Designing a minibinder for a Devosia cell wall hydrolase

The starting design is an 81-residue helical minibinder that the model cannot place on its target with any confidence. That target is a SleB domain-containing cell wall hydrolase from Devosia, possibly just one domain of it.

Target: MPTSRRVEIADDERGCLAQAIYHEARGESAEGQLAVANVIVNRARSGKYPSSLCGVIYQNADKGRYRCQFTFACDGRGDAPAERRAWARSQALAEDVYARYAQGETLGAVPQSTLYYHTVNVRPNWAYTFNRVAQIGAHIFYSPN

Starting design: QSEIERLYDDVAEFFGTLESDIAATLNGRTVYLSNLKKSDIKKLSVDDLKKISNVVHEKVGFQEGQEVIDRLINEKKKALQ

Predicted starting complex, target first:
């Protein structure tokens, strides 16, 4: 029989992914949400980040203020999804993404080399030095050089 | 306290969380980021801050800490206009 640890790990991974999609992309199209999830999966597969989705999403959350990859992971407040329909969409997409991730499949929204993004409303200094890959909705995606 | 003064405090706090071996090369010198205090950060040029921002992104990969440095860069640029 499957161990409860394996089932719990899979559930945690889907839960972490749903939270990341919700907080990072709940206002985006399905393609935009998939692209954000694709970056998280790409990081987990890259060997440059933790190898689990929860590990990527909560990387450095225990190391101090400003160390998180995602603001929601460190702010401690507002982590509970208040928008029920957006949360349900995020959960559904997380289920689909996790299933593909677990099977070693590509997600196809952005190339597997794509590790970074920012919103169109800002221009981070690092964006000048990396390769712009795509703009999907309000997000611009990049790969390292 | 002005916004730029607050950003200097925030950047100093962030640098204090970094591993002691994270360093940038500034004007041919090795500068360990965790050793920089607010007074040191205030002496850095915009170009120095950009180099530090790139090192942080490359070595550490933080989006949130990166954002604080980028905000400081932008505010410092405004003050020079």
């Amino acid at each position: 029989m499957p161990t409860s640890r394996r089932v719990e790990i899979a559930d945690d991974e889907r839960g972490c992914l749903a939270q990341a999609i919700y907080h990072e992309a709940r206002g985006e199209s399905a393609e935009g949400q998939l692209a954000v999830a694709n970056v998280i999966v790409n990081r987990a597969r890259s060997g440059k980040y933790p190898s689990s989705l929860c590990g990527v999403i909560y990387q450095n959350a225990d190391k101090g203020r400003y160390r998180c990859q995602f603001t929601f992971a460190c702010d401690g407040r507002g982590d509970a999804p208040a928008e029920r329909r957006a949360w349900a969409r995020s959960q559904a997409l997380a289920e689909d993404v996790y299933a593909r991730y677990a099977q070693g499949e590509t997600l196809g929204a952005v190339p597997q080399s794509t590790l970074y993004y920012h919103t169109v409303n800002v221009r981070p200094n690092w964006a000048y030095t990396f390769n712009r890959v795509a703009q999907i909705g309000a997000h611009i995606f990049y790969s390292p050089n | 306290q002005s916004e730029i003064e607050r950003l200097y405090d925030d950047v100093a706090e962030f640098f204090g969380t970094l591993e002691s071996d994270i360093a940038a090369t500034l004007n041919g010198r090795t500068v360990y980021l965790s050793n920089l205090k607010k007074s040191d950060i205030k002496k850095l040029s915009v170009d120095d801050l950009k180099k530090i921002s790139n090192v942080v992104h490359e070595k550490v990969g933080f989006q949130e800490g990166q954002e604080v440095i980028d905000r400081l860069i932008n505010e410092k640029k405004k003050a020079l206009q």

All structures and outcomes here are computed, and none has been checked by experiment. Each step alters the working design, meaning the best binder so far.

What does V68G do in the binder's fourth helix?

Result: The substitution is predicted to be deleterious. Neither version has a reliable placement, so contacts offer no explanation, though glycine generally weakens helices. Valine stays.

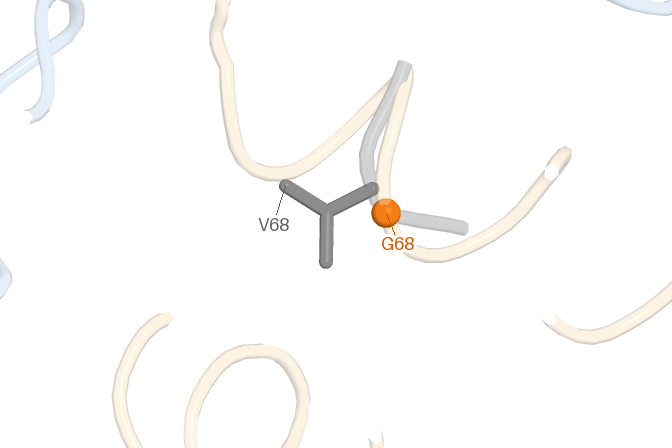
V68G, with the old binder overlaid on the new pose and no target residue near enough to draw; close-ups show old side chains in gray, new ones in orange and target residues in blue. The close-ups each come from a single predicted structure, whose polar contacts are dashed; the text goes by what most predictions agree on, which may be fewer bonds.

What happens with E19F, in the loop after the first helix?

Result: Predicted binding is reduced. An aromatic ring replaces a negative charge, but with both placements uncertain, no contact can be blamed. Glutamate stays.

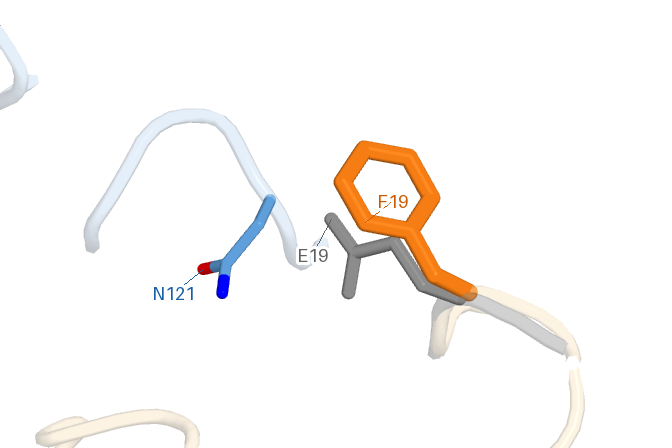
E19F near target N121, with the old binder overlaid on the new pose.

How does T17S/H57M, in the first and third helices, fare?

Result: The modelled interface improves greatly, and this becomes the working design. A definite pose appears, with binder S17 lying against target R67 and making a backbone hydrogen bond to it. Binder M57 nestles against target Y116, W126 and F130, an aromatic patch that plausibly suits a flexible, nonpolar side chain. Neither substitution can be credited alone.

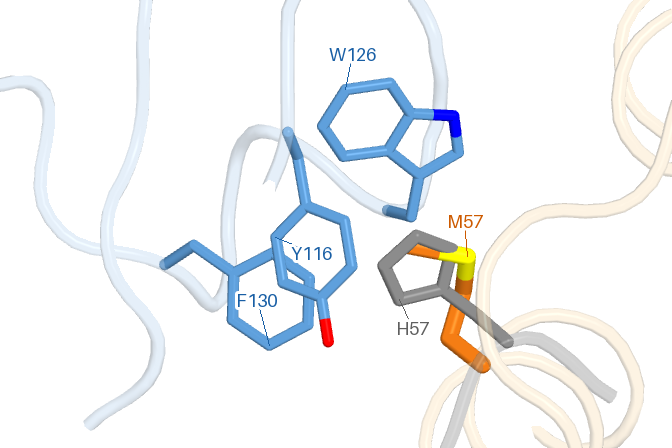
H57M with target Y116, W126 and F130.

What is the effect of G65S, in the fourth helix?

Result: It is predicted to destabilize the complex strongly and is discarded. Binder G65 forms a backbone-to-backbone hydrogen bond with target Y66, whereas the serine variant has no dependable pose. So close an approach may leave no room for a side chain.

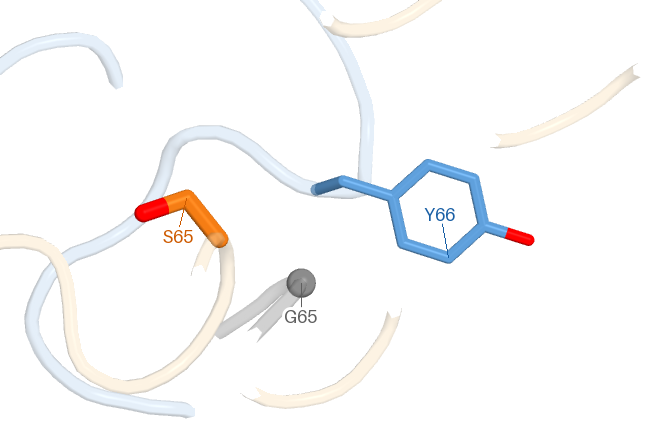
G65S beside target Y66.

What does E13I/F14L do in the first helix?

Result: Predicted binding falls sharply, so both original residues stay. Binder E13 forms a salt bridge with target R65 and touches Y66, while binder F14 rests on target Y66 and R67. The variant's placement becomes uncertain. Losing the charge, the ring or both could be responsible.

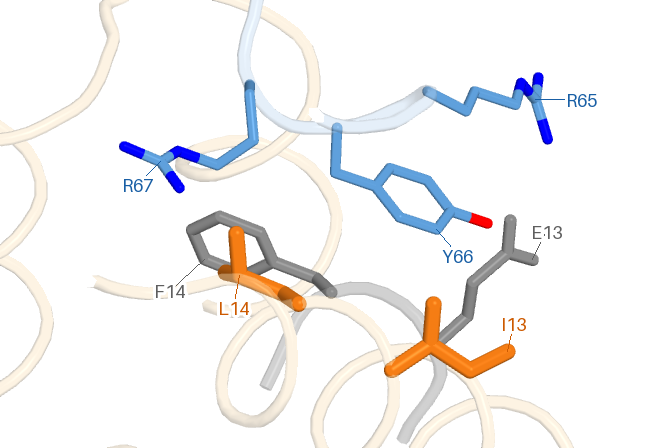
E13I/F14L with target R65, Y66 and R67.

How does the first helix respond to S17Y?

Result: The modelled interface deteriorates badly, and serine is retained. Its packing and backbone hydrogen bond with target R67 give way to an unreliable pose. Tyrosine is probably too bulky this close to the target's loop.

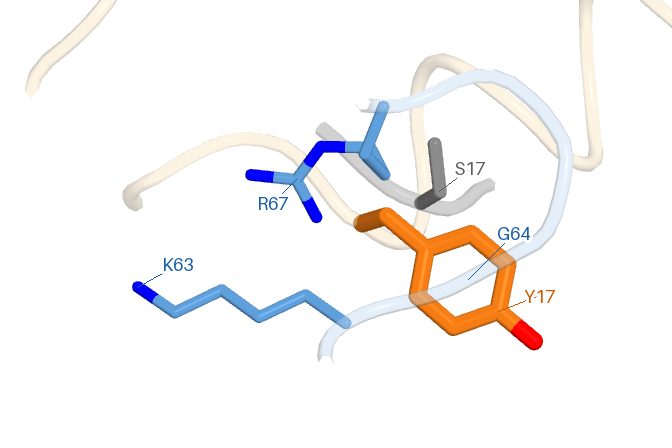
S17Y with target K63, G64 and R67.

What follows from F62G, in the loop before the fourth helix?

Result: This is predicted to be beneficial and is carried forward. The ring's packing on target Q69 disappears, but the backbone hydrogen bond remains. Binder V60 gains its own backbone bond to target Q69, and binder N54 bonds to target T129, while binder Q63 loses contact with target N60 and R67. Glycine may let the loop settle differently.

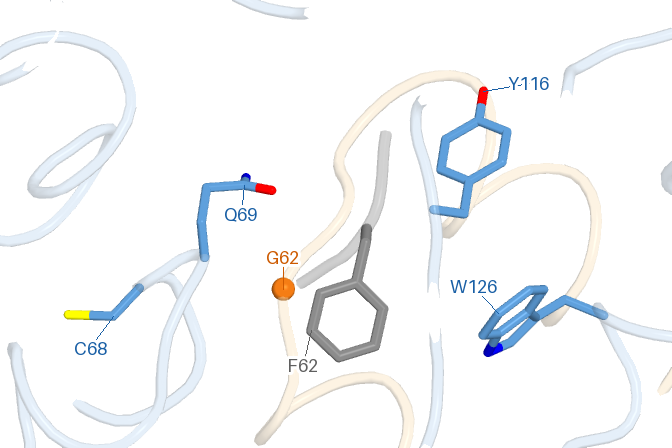
F62G with target C68, Q69, Y116 and W126.

What about G65Y, in the fourth helix?

Result: Predicted binding is greatly reduced, so glycine stays. The backbone bond to target Y66 goes, and the new ring merely grazes that residue. Binder Q63 also stops packing on target Q69, and binder E64 loses its hydrogen bond to target T71. As with serine, crowding is a likely cause.

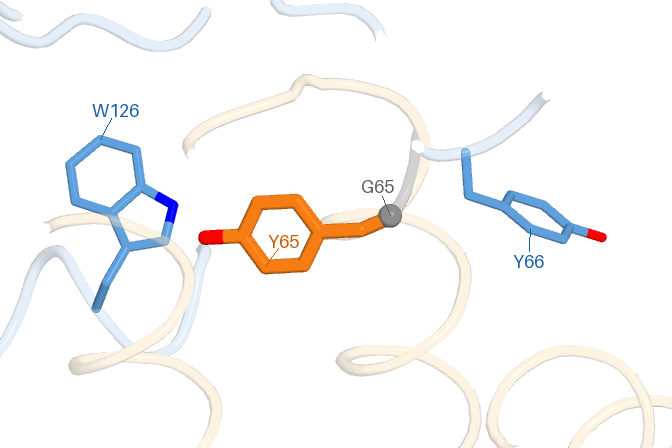
G65Y with target Y66 and W126.

What does G62A/Q63T do where the loop enters the fourth helix?

Result: The pair is predicted to be highly deleterious and is dropped. Binder A62 touches target W126 but lacks the backbone bond to Q69. Binder Q63 hydrogen-bonds to target E24 and T71, pairs backbones with C68 and Q69, and packs on Q69 and F70. The shorter threonine instead bonds to the backbone of target Y66 and touches R67 and C68. This step cannot apportion the blame.

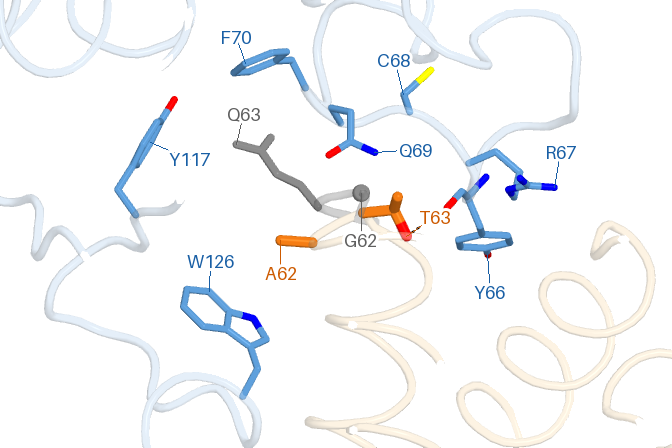
G62A/Q63T with target Y66, R67, C68, Q69, F70 and W126.

How does L18N, just past the first helix, affect the complex?

Result: It is predicted to destabilize it severely, and leucine remains. Binder L18 leans on target R67, but with polar asparagine the model finds no convincing placement. Nonpolar character seems to matter here.

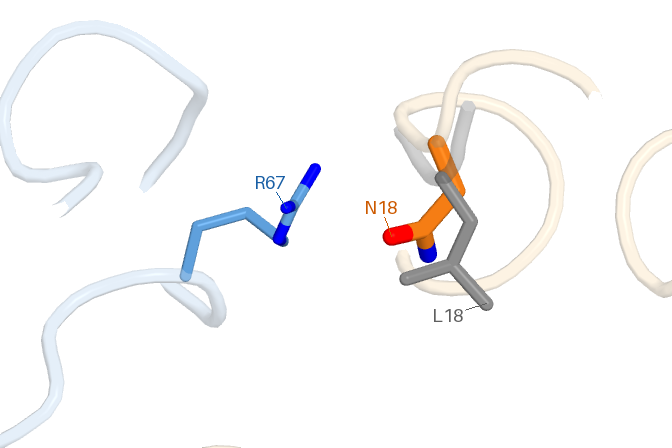
L18N beside target R67.

What comes of E64D/V68I, both in the fourth helix?

Result: Predicted binding is improved, and both substitutions join the working design. Like glutamate, binder D64 touches target Y66 and T71 and hydrogen-bonds to T71. Binder I68 meets target Y66, as valine does. The unchanged partners leave the gain unexplained, and either substitution could supply it.

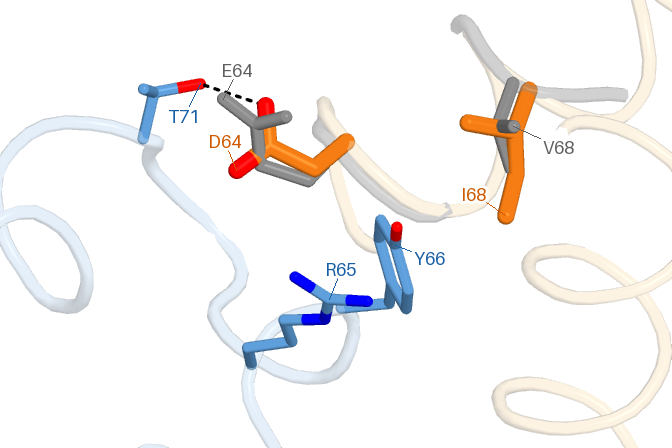
E64D/V68I with target R65, Y66 and T71.

What happens in the loop after the first helix with L18I?

Result: The modelled interface improves, so isoleucine is kept, even though it only brushes target R67. Binder V60 now packs on target R67, binder E58 on target F130, and binder K77 hydrogen-bonds to target N125. The backbone bond between binder G65 and target Y66 is lost. The benefit may come indirectly, from a shift in how the binder sits.

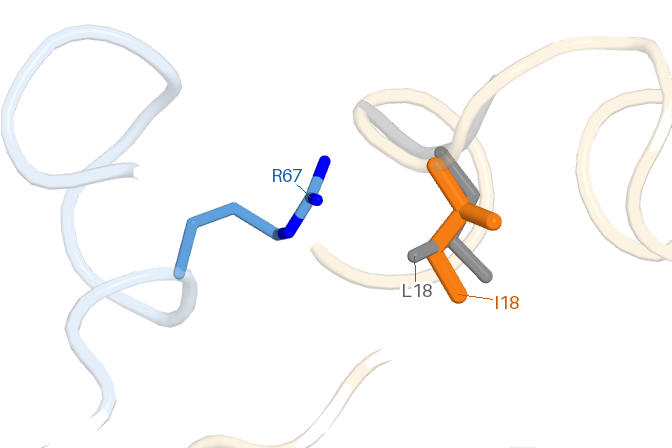
L18I beside target R67.

What is the effect of S53N, in the third helix?

Result: It is predicted to be deleterious, and serine stays. Both side chains make only glancing contact with target W126. Binder Q66 loses its packing on that tryptophan, but contacts with target Y66, C68 and N125 appear elsewhere, so the cause is unclear.

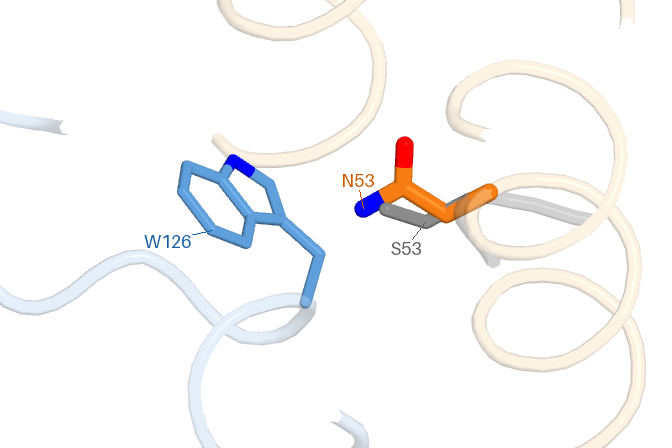
S53N near target W126.

How does G62A fare alone in its loop?

Result: Predicted binding drops steeply, and glycine is retained. Alanine touches target R67 but gives up the backbone bond to Q69. Binder K77 also loses its bond to target N125, although binder G65 regains its bond to target Y66. Since the larger phenylalanine can keep the Q69 bond, loop conformation probably matters more than size alone.

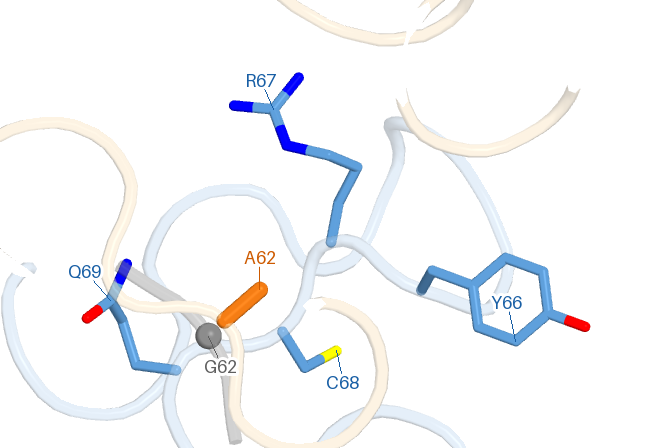
G62A with target Y66, R67, C68 and Q69.

What does I73E do, further along the fourth helix?

Result: The modelled interface deteriorates markedly, so isoleucine stays. Packing on target N125 is exchanged for a hydrogen bond. Binder N54 loses target T129 and binder V60 loses its bond to target Q69, despite added backbone bonds to target Y66 and C68. A nonpolar contact here may hold the binder in position better than a charged one.

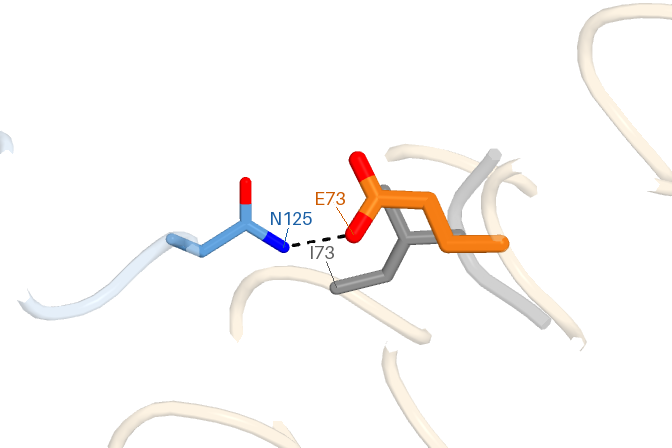
I73E beside target N125.

What is the outcome of Q63T/Q66T, early in the fourth helix?

Result: The pair is predicted to destabilize the complex greatly and is not kept. Binder T66 still touches target W126. Binder T63 bonds to the backbone of target C68 and Q69, but loses glutamine's bonds to E24 and T71 and its packing on Q69 and F70. That lost reach is a plausible cause, though Q63T is never tried alone.

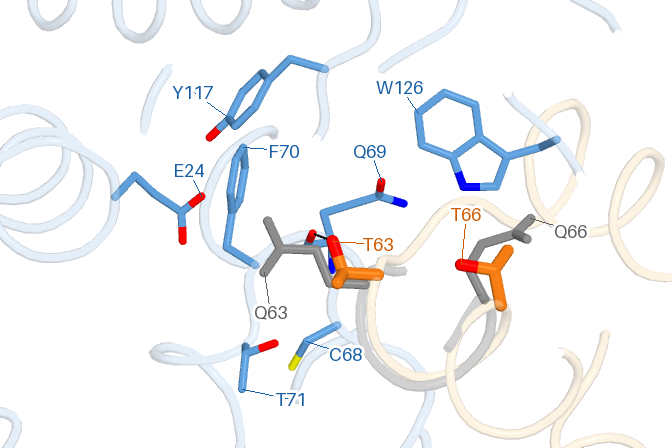
Q63T/Q66T with target E24, C68, Q69, F70, T71 and W126.

The best design overall carries T17S/L18I/H57M/F62G/E64D/V68I. It has a confident modelled interface, and its predicted binding is far better than that of the starting design.

Final design: QSEIERLYDDVAEFFGSIESDIAATLNGRTVYLSNLKKSDIKKLSVDDLKKISNVVMEKVGGQDGQEIIDRLINEKKKALQ

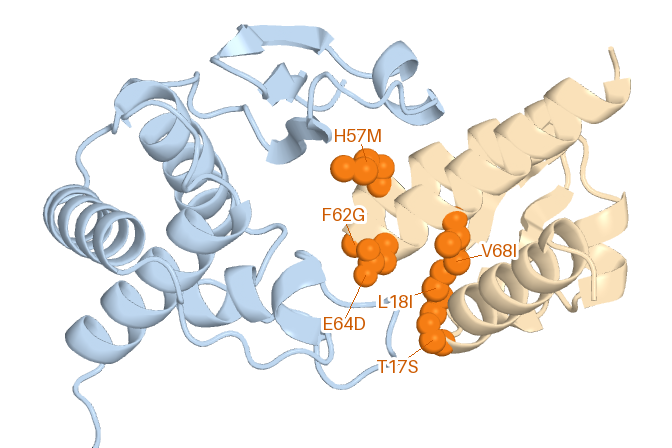
The final complex, with the target in pale blue, the binder in pale orange and side chains that differ from the start as orange spheres.

The predictions favor a binder that grips two regions of this target. The first is the loop-rich stretch from K63 to T71. Acidic binder residues D10, E13 and E19 pair with its positive charges, target K63, R65 and R67. Binder F14, D64 and I68 surround target Y66, and a small residue at binder position 17 fits against target R67. A long, polar glutamine at binder position 63 reaches target E24, Q69, F70 and T71.

The second region includes target Y116, W126 and F130, which receive the nonpolar binder M57. Nearby, binder N54 bonds to target T129, and binder D70, I73 and K77 gather around target N125.

On the binder, the predictions favor glycine at 62 and 65 and isoleucine at 18 and 73. They argue against bulk at 17, asparagine at 18 or 53, glutamate at 73, and replacing E13 and F14 together. Both pairs that shorten Q63 also fare poorly.